User: The target is a DUF1659 domain-containing protein from Clostridium: MIIDNLKSLSLTIEIENGVNSKGEKIFKKRTFSGIRLDAPYENIYNVADAISEILETETGEFLLNKTISIEKTLDEE
The starting nanobody is: QVQLQESGGGLVQAGGSLRLSCAASGSISDMDLMGWYRQAPGKQREFVAISYLGVELYAGSVKGRFTISRDNAKNTVYLQMNSLEPEDTAVYYCNVKVGKEHYWGQGTQVTVSA

Here is the predicted structure of the unmutated complex.
């Protein structure tokens, strides 16, 4: 049987970084790595929201980045 | 209804360490979101560290050098700053979020000389 394992969790906050030649907002990414793997999404969101409220520039999406390994189990067949 | 008082700033040589303290008055609980921010002259306020319900985040520039912690018995939040660099020079602000409200201290100056 093939299983997956979460290996790392990081948060990216998009932050406004000017406009392009068409007048569309451009965002840069700020990534915060090393989030505890069992952290509830609500807690992560609340942290991202608190940071966003304090930043002087507008923020965009909050992105959760996951790195997942896959492996074959050692279970008997 | 929460008042915050930072202390522990000062002048230190590059490579040195400082421990900032943020003493709180009023109602703070283990569920409150607590963090540190900094602002250098002519620059925007920068996120440094935050702690909330088992989530601890650090800015990439300080990760591995700075550690946020707290002592609930003393109603105090700490920022241990090791391996300080001149780029860490700023006024450091403690922040606590209770419900929808953010509370700030007055700030403490940290100056790191080359």
């Amino acid at each position: 049987m093939i299983i997956d394992n979460l290996k790392s969790l990081s948060l990216t906050i998009e932050i406004e970084n000017g406009v392009n030649s068409k007048g569309e907002k451009i965002f840069k990414k700020r990534t915060f790595s090393g989030i505890r793997l069992d952290a509830p999404y609500e807690n992560i969101y609340n942290v991202a929201d608190a940071i966003s409220e304090i930043l002087e520039t507008e923020t965009g999406e909050f992105l959760l980045n996951k790195t997942i390994s896959i492996e074959k189990t050692l279970d008997e067949e | 209804q929460v008042q915050l008082q930072e202390s522990g700033g000062g002048l230190v040589q590059a490579g040195g360490s400082l421990r900032l303290s943020c003493a709180a008055s009023g109602s703070i609980s283990d569920m409150d979101l607590m963090g540190w921010y900094r602002q250098a002259p002519g620059k925007q306020r920068e996120f440094v560290a935050i702690s909330y319900l088992g989530v601890e985040l650090y800015a990439g520039s300080v990760k591995g050098r700075f550690t946020i912690s707290r002592d609930n018995a003393k109603n105090t939040v700490y920022l241990q700053m090791n391996s300080l660099e001149p780029e860490d020079t700023a006024v450091y602000y403690c922040n606590v979020k209770v419900g929808k409200e953010h509370y700030w201290g007055q700030g403490t100056q940290v100056t790191v000389s080359a």
Where do they meet?

Advisor: Mainly along the target's helical stretch from Asn43 to Ile54, plus nearby Phe32 to Arg36. The binder uses CDR and framework residues, numbered sequentially. Every structure and binding outcome here is computed, not measured.

User: Which way does binding move with the binder mutations Ile50 to Trp, Lys97 to Tyr and His102 to Met?

Advisor: Sharply downward, by prediction. In CDR3, Tyr97 cannot keep lysine's salt bridges to target Asp49 and Glu53, and Met102 loses histidine's hydrogen bond to Glu53. The pose shifts, perhaps to accommodate bulky Trp50 in CDR2.

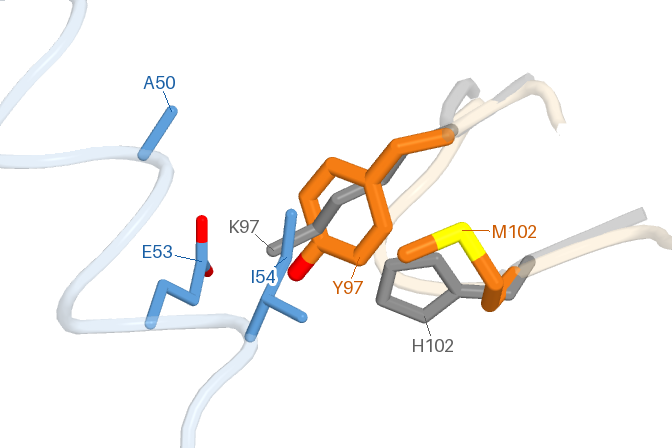
Lys97 to Tyr and His102 to Met near target Ala50, Glu53 and Ile54, old binder overlaid on the new pose, with old side chains gray, new orange and target residues blue. Dashes in these pictures mark polar contacts in a single prediction; the description keeps to bonds found in a majority of the models.

User: Do Tyr52 to Leu, Gly54 to Tyr and His102 to Trp enhance affinity over the parent, still the starting design?

Advisor: No, predicted affinity is diminished. Trp102 preserves histidine's contacts, but in CDR2, Leu52 loses the hydrogen bond to target Asn46, and Tyr54 trades a backbone bond to target Arg36 for surface contact.

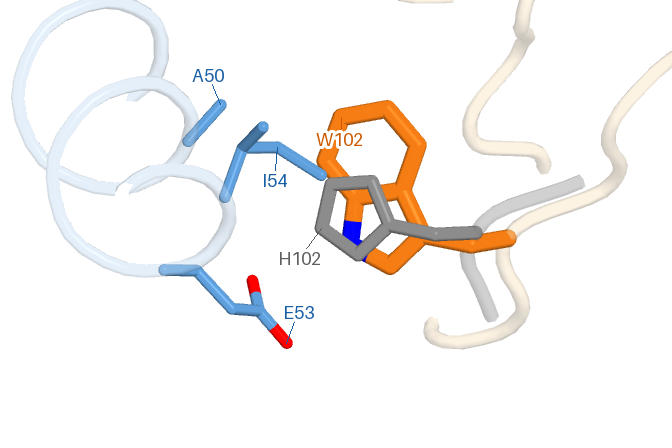
His102 to Trp near target Ala50, Glu53 and Ile54.

User: Do Tyr52 to Arg, Leu53 to Met and Gly54 to Lys make the binder less effective?

Advisor: Yes, far less in the prediction, with no reliable placement. Adding positive charges near target Arg36 may be unfavorable.

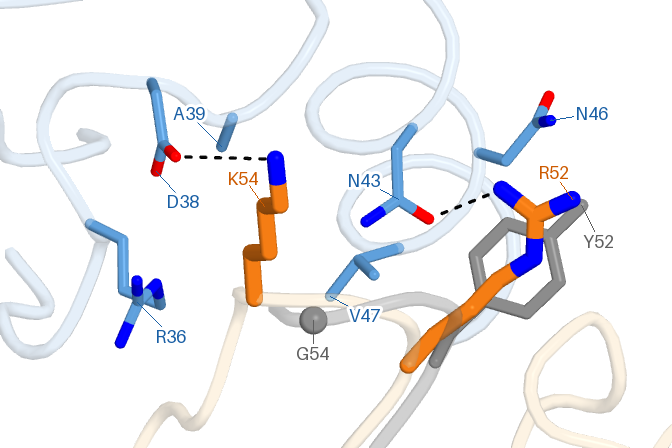
Tyr52 to Arg and Gly54 to Lys near target Arg36, Asn43 and Asn46.

User: Would Leu53 to Ala, Gly54 to Pro and His102 to Leu compromise the hold?

Advisor: Yes, the modelled hold weakens greatly. Ala53 keeps the backbone bond to target Asn43 but loses leucine's packing. Proline, lacking an amide hydrogen, drops the bond to target Arg36, and Leu102 cannot hydrogen-bond to target Glu53.

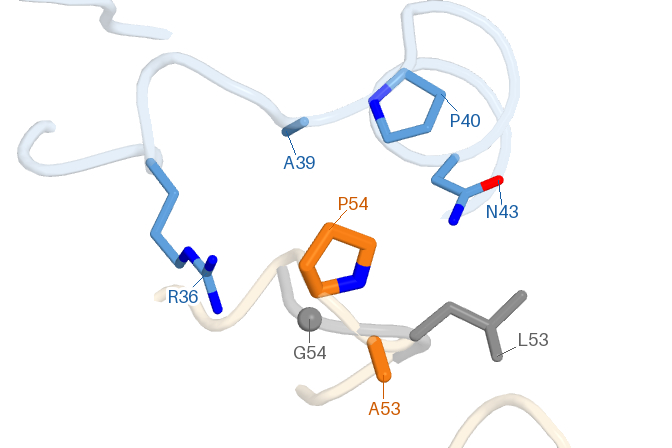
Gly54 to Pro and Leu53 to Ala near target Arg36, Pro40 and Asn43.

User: True or false: with Leu33 to Met, Leu57 to Met and Tyr58 to Pro, the binder falls behind the parent.

Advisor: True, it is predicted to bind less well. Met33 in CDR1 and Met57 in CDR2 reach further, to target Asn46 and Leu11 respectively, while Pro58 only grazes the target. Binder Lys97 loses its salt bridge to Asp49, possibly outweighing those gains.

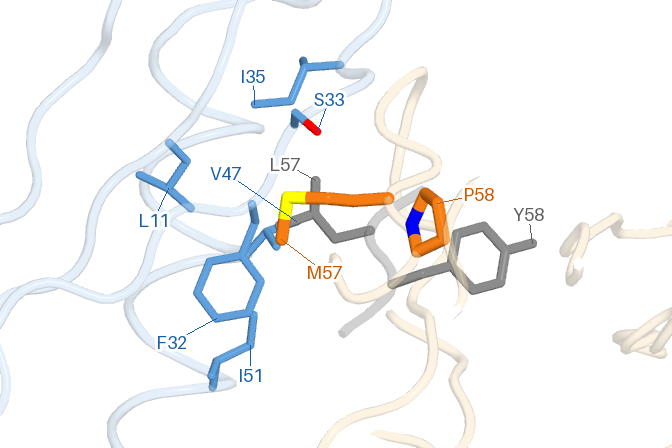
Leu57 to Met and Tyr58 to Pro near target Leu11, Phe32 and Ser33.

User: Where does binding go with Leu33 to Val, Ile50 to Glu and Leu57 to Tyr?

Advisor: Far downward in the model, which finds no convincing pose. All the original side chains touch target Val47, and burying glutamate's charge on that hydrophobic patch is probably costly.

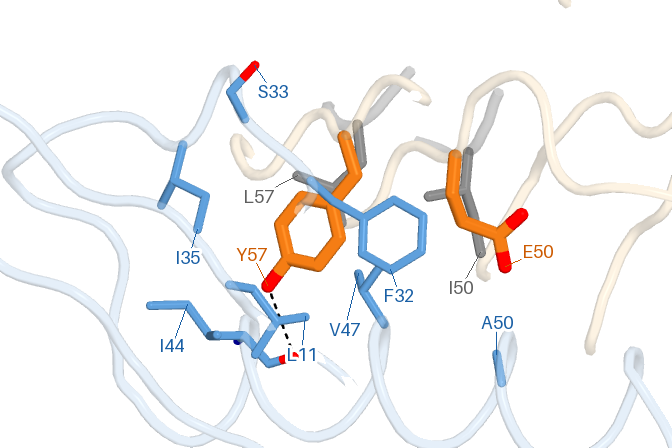
Leu57 to Tyr and Ile50 to Glu near target Phe32, Ile35 and Val47.

User: Do Ile50 to Val, Leu53 to Phe and Asn95 to Tyr enhance affinity?

Advisor: No, computed affinity drops steeply. Phe53 keeps leucine's contacts and Tyr95 in CDR3 settles against target Ile54, but shorter Val50 no longer reaches target Ile51, perhaps leaving a gap.

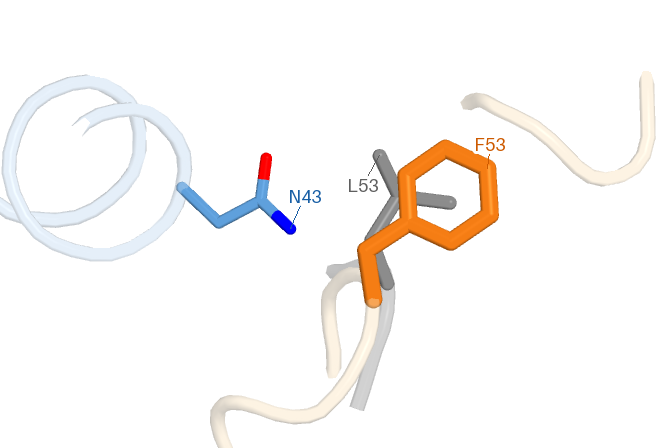
Leu53 to Phe beside target Asn43.

User: Is the binder less effective with Ile50 to Tyr, Leu53 to Lys and Lys97 to Arg?

Advisor: No, it is predicted to be more effective, and becomes the parent. Tyr50 covers target Ala50 as well as Val47 and Ile51, while Lys53 retains leucine's contacts. Arg97 keeps the salt bridges, touches Ala50 and hydrogen-bonds to the target's Asn46 backbone, as its broad guanidinium group allows. The credit cannot be divided among them.

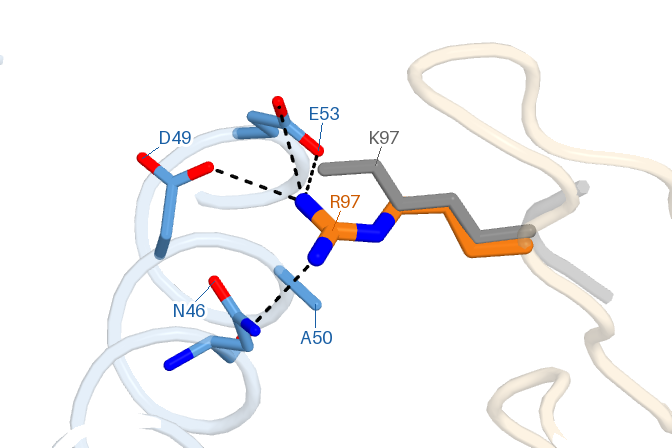
Lys97 to Arg near target Asn46, Asp49, Ala50 and Glu53.

User: Are Tyr50 to Arg, Tyr58 to Leu and Lys100 to Leu likely to loosen the grip?

Advisor: Yes, severely by prediction, with no dependable pose. Arg50 would put charge on the hydrophobic patch, and Leu100 in CDR3 gives up lysine's salt bridges to target Asp49 and Glu53.

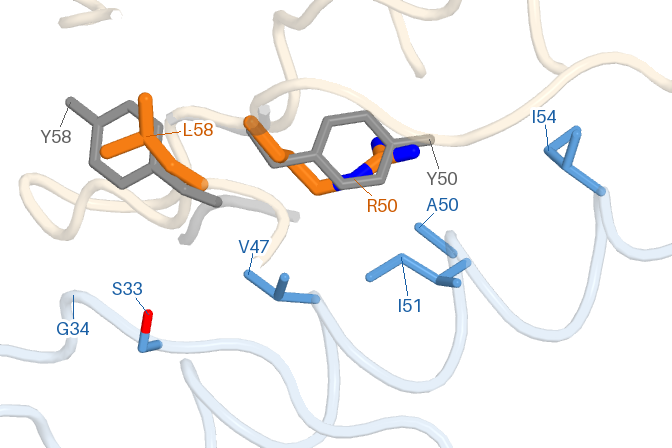
Tyr50 to Arg and Tyr58 to Leu, overlaid on the parent's pose, near target Ser33, Val47 and Ile51.

User: True or false: Gly54 to Ala, Glu56 to Tyr and Tyr58 to Leu leave binding weaker.

Advisor: True, according to the model. Ala54, Tyr56 and Leu58 make backbone bonds to target Arg36, Gly34 and Ser33, but binder Lys53 lets go of Asn43. CDR2 may be gaining the loop at the helix's expense.

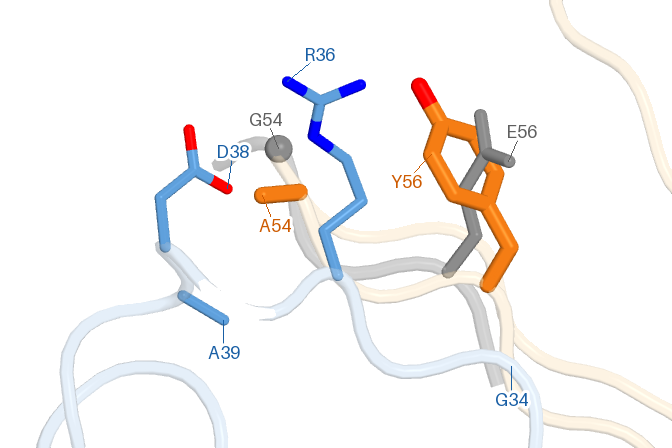
Gly54 to Ala and Glu56 to Tyr near target Gly34, Arg36 and Ala39.

User: How does binding move with Tyr50 to Val, Gly54 to His and Tyr58 to Phe?

Advisor: Steeply downward, as computed. Val50 only brushes target Val47, leaving tyrosine's patch uncovered. His54 touches target Ala39 and Pro40 but loses the Arg36 bond, while Phe58 keeps its backbone link to Ser33.

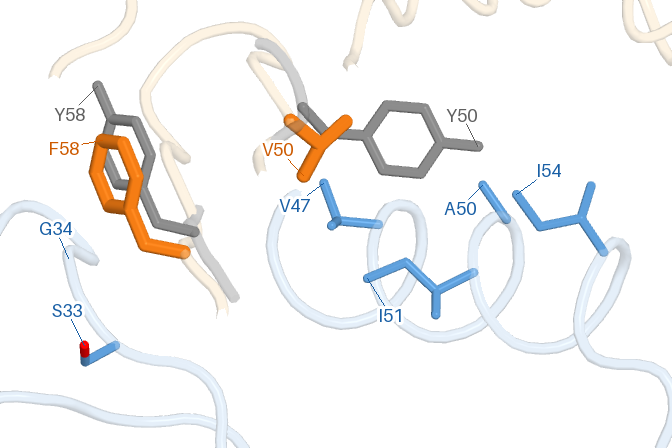
Tyr50 to Val and Tyr58 to Phe near target Ser33, Val47 and Ile51.

User: Is affinity enhanced by Met31 to Val, Tyr50 to Ile and Gly54 to Asp?

Advisor: No, predicted affinity is greatly diminished. Ile50 only skims the patch tyrosine covers. Asp54 bonds to target Asn43 instead of Arg36, and binder Lys53 loses its own Asn43 bond. Position 31 in CDR1 makes no lasting contact.

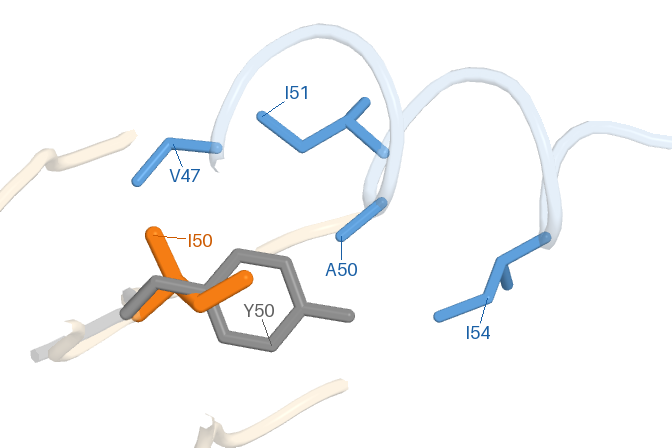
Tyr50 to Ile near target Val47, Ala50 and Ile51.

User: Do Asp32 to Lys, Tyr52 to Leu and Val98 to Ile reduce effectiveness?

Advisor: No, modelled binding improves, making this the parent. Leu52 keeps target Asn43 and Val47 but gives up Asn46, binder Gly54 loses its Arg36 bond, and Val55 gains target Ile44. Positions 32 and 98 have no stable contacts, so the interface does not clearly explain the gain. Leu52 also appears in an earlier losing design, so its companions may matter.

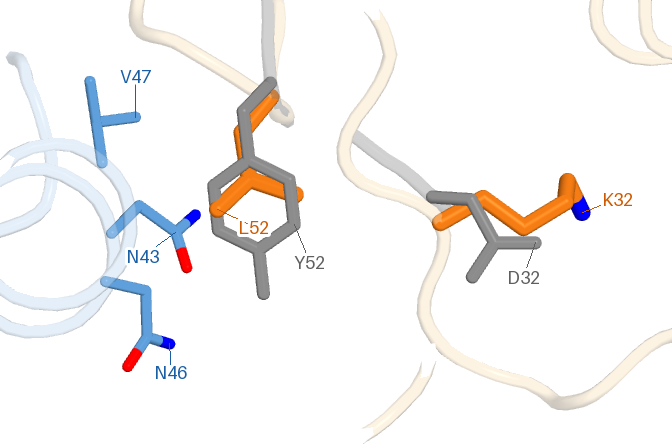
Tyr52 to Leu and Asp32 to Lys, with target Asn43, Asn46 and Val47.

User: Would Tyr50 to Arg, Gly54 to Asn and Arg97 to Lys undermine the hold?

Advisor: Yes, the expected hold is far weaker, and the pose is uncertain. Lys97 forms salt bridges in the starting design, so charge on the hydrophobic patch from Arg50 is a likelier suspect, though Asn54 may contribute.

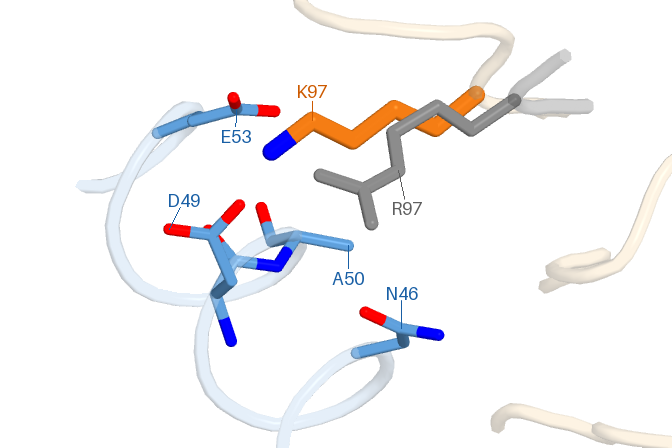
Arg97 to Lys, overlaid on the parent's pose, near target Asn46, Asp49 and Glu53.

User: True or false: with Leu52 to Thr, Gly54 to Phe and Arg97 to Met, the binder no longer matches the parent.

Advisor: True, predicted binding is much worse. Thr52 bonds to target Asn43 but leaves Val47, and Phe54 spreads over the target's Arg36 loop. Neutral Met97 loses all of arginine's contacts, which probably outweighs those additions.

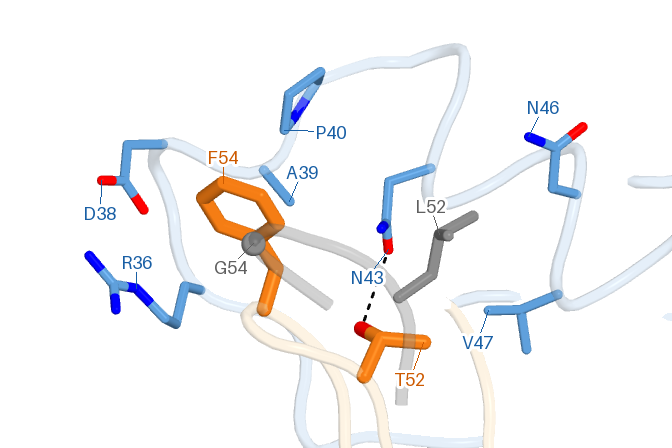
Gly54 to Phe and Leu52 to Thr near target Arg36, Pro40, Asn43 and Val47.

User: Which direction does binding take with Ile28 to Leu, Met34 to Val and Glu101 to Val?

Advisor: Upward, by prediction, so these are kept. None of these CDR1 and CDR3 positions touches the target consistently, before or after, so contacts offer no explanation. Removing negative charge near an acidic helix might help.

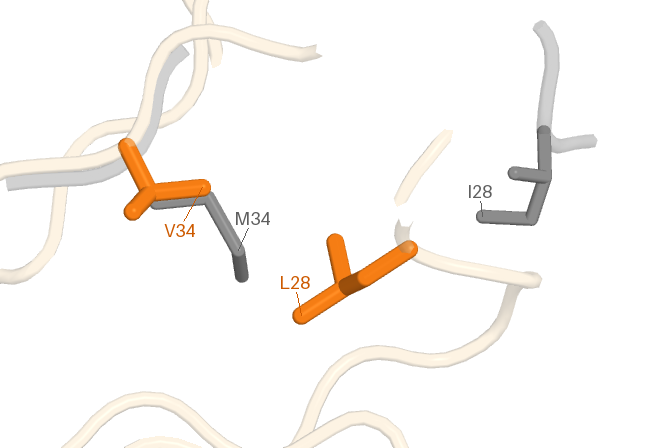
Ile28 to Leu and Met34 to Val, old binder overlaid on the new pose, with no target residue close enough to draw.

User: Which design is best overall?

Advisor: This last one, predicted to bind far better than the start, with a confidently modelled interface: QVQLQESGGGLVQAGGSLRLSCAASGSLSDMKLVGWYRQAPGKQREFVAYSLKGVELYAGSVKGRFTISRDNAKNTVYLQMNSLEPEDTAVYYCNVRIGKVHYWGQGTQVTVSA
It carries Leu28, Lys32, Val34, Tyr50, Leu52, Lys53, Arg97, Ile98 and Val101.

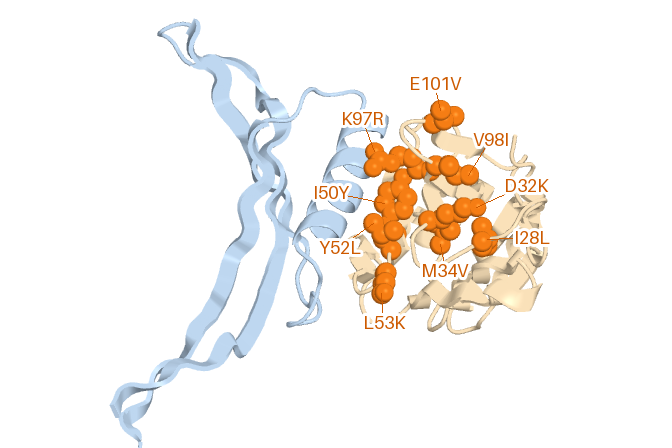
The final complex, target pale blue and binder pale orange, with side chains that differ from the start as orange spheres.

User: What does this target want from a binder?

Advisor: The predictions favor hydrophobic cover beside positive charge. Binder Tyr50 covers target Val47, Ala50 and Ile51, surrounded by Leu33, Phe47, Leu52, Val55 and Leu57, while framework Tyr37 and Trp104 meet target Ile54. Binder Arg97 pairs with Asp49 and Glu53, His102 hydrogen-bonds to Glu53, and the backbone at 53 holds Asn43.

They disfavor charged, small or oversized residues at binder position 50, neutral ones at 97, and replacing Gly54, even when that adds contacts. Every design changes several residues together, so these preferences remain inferences.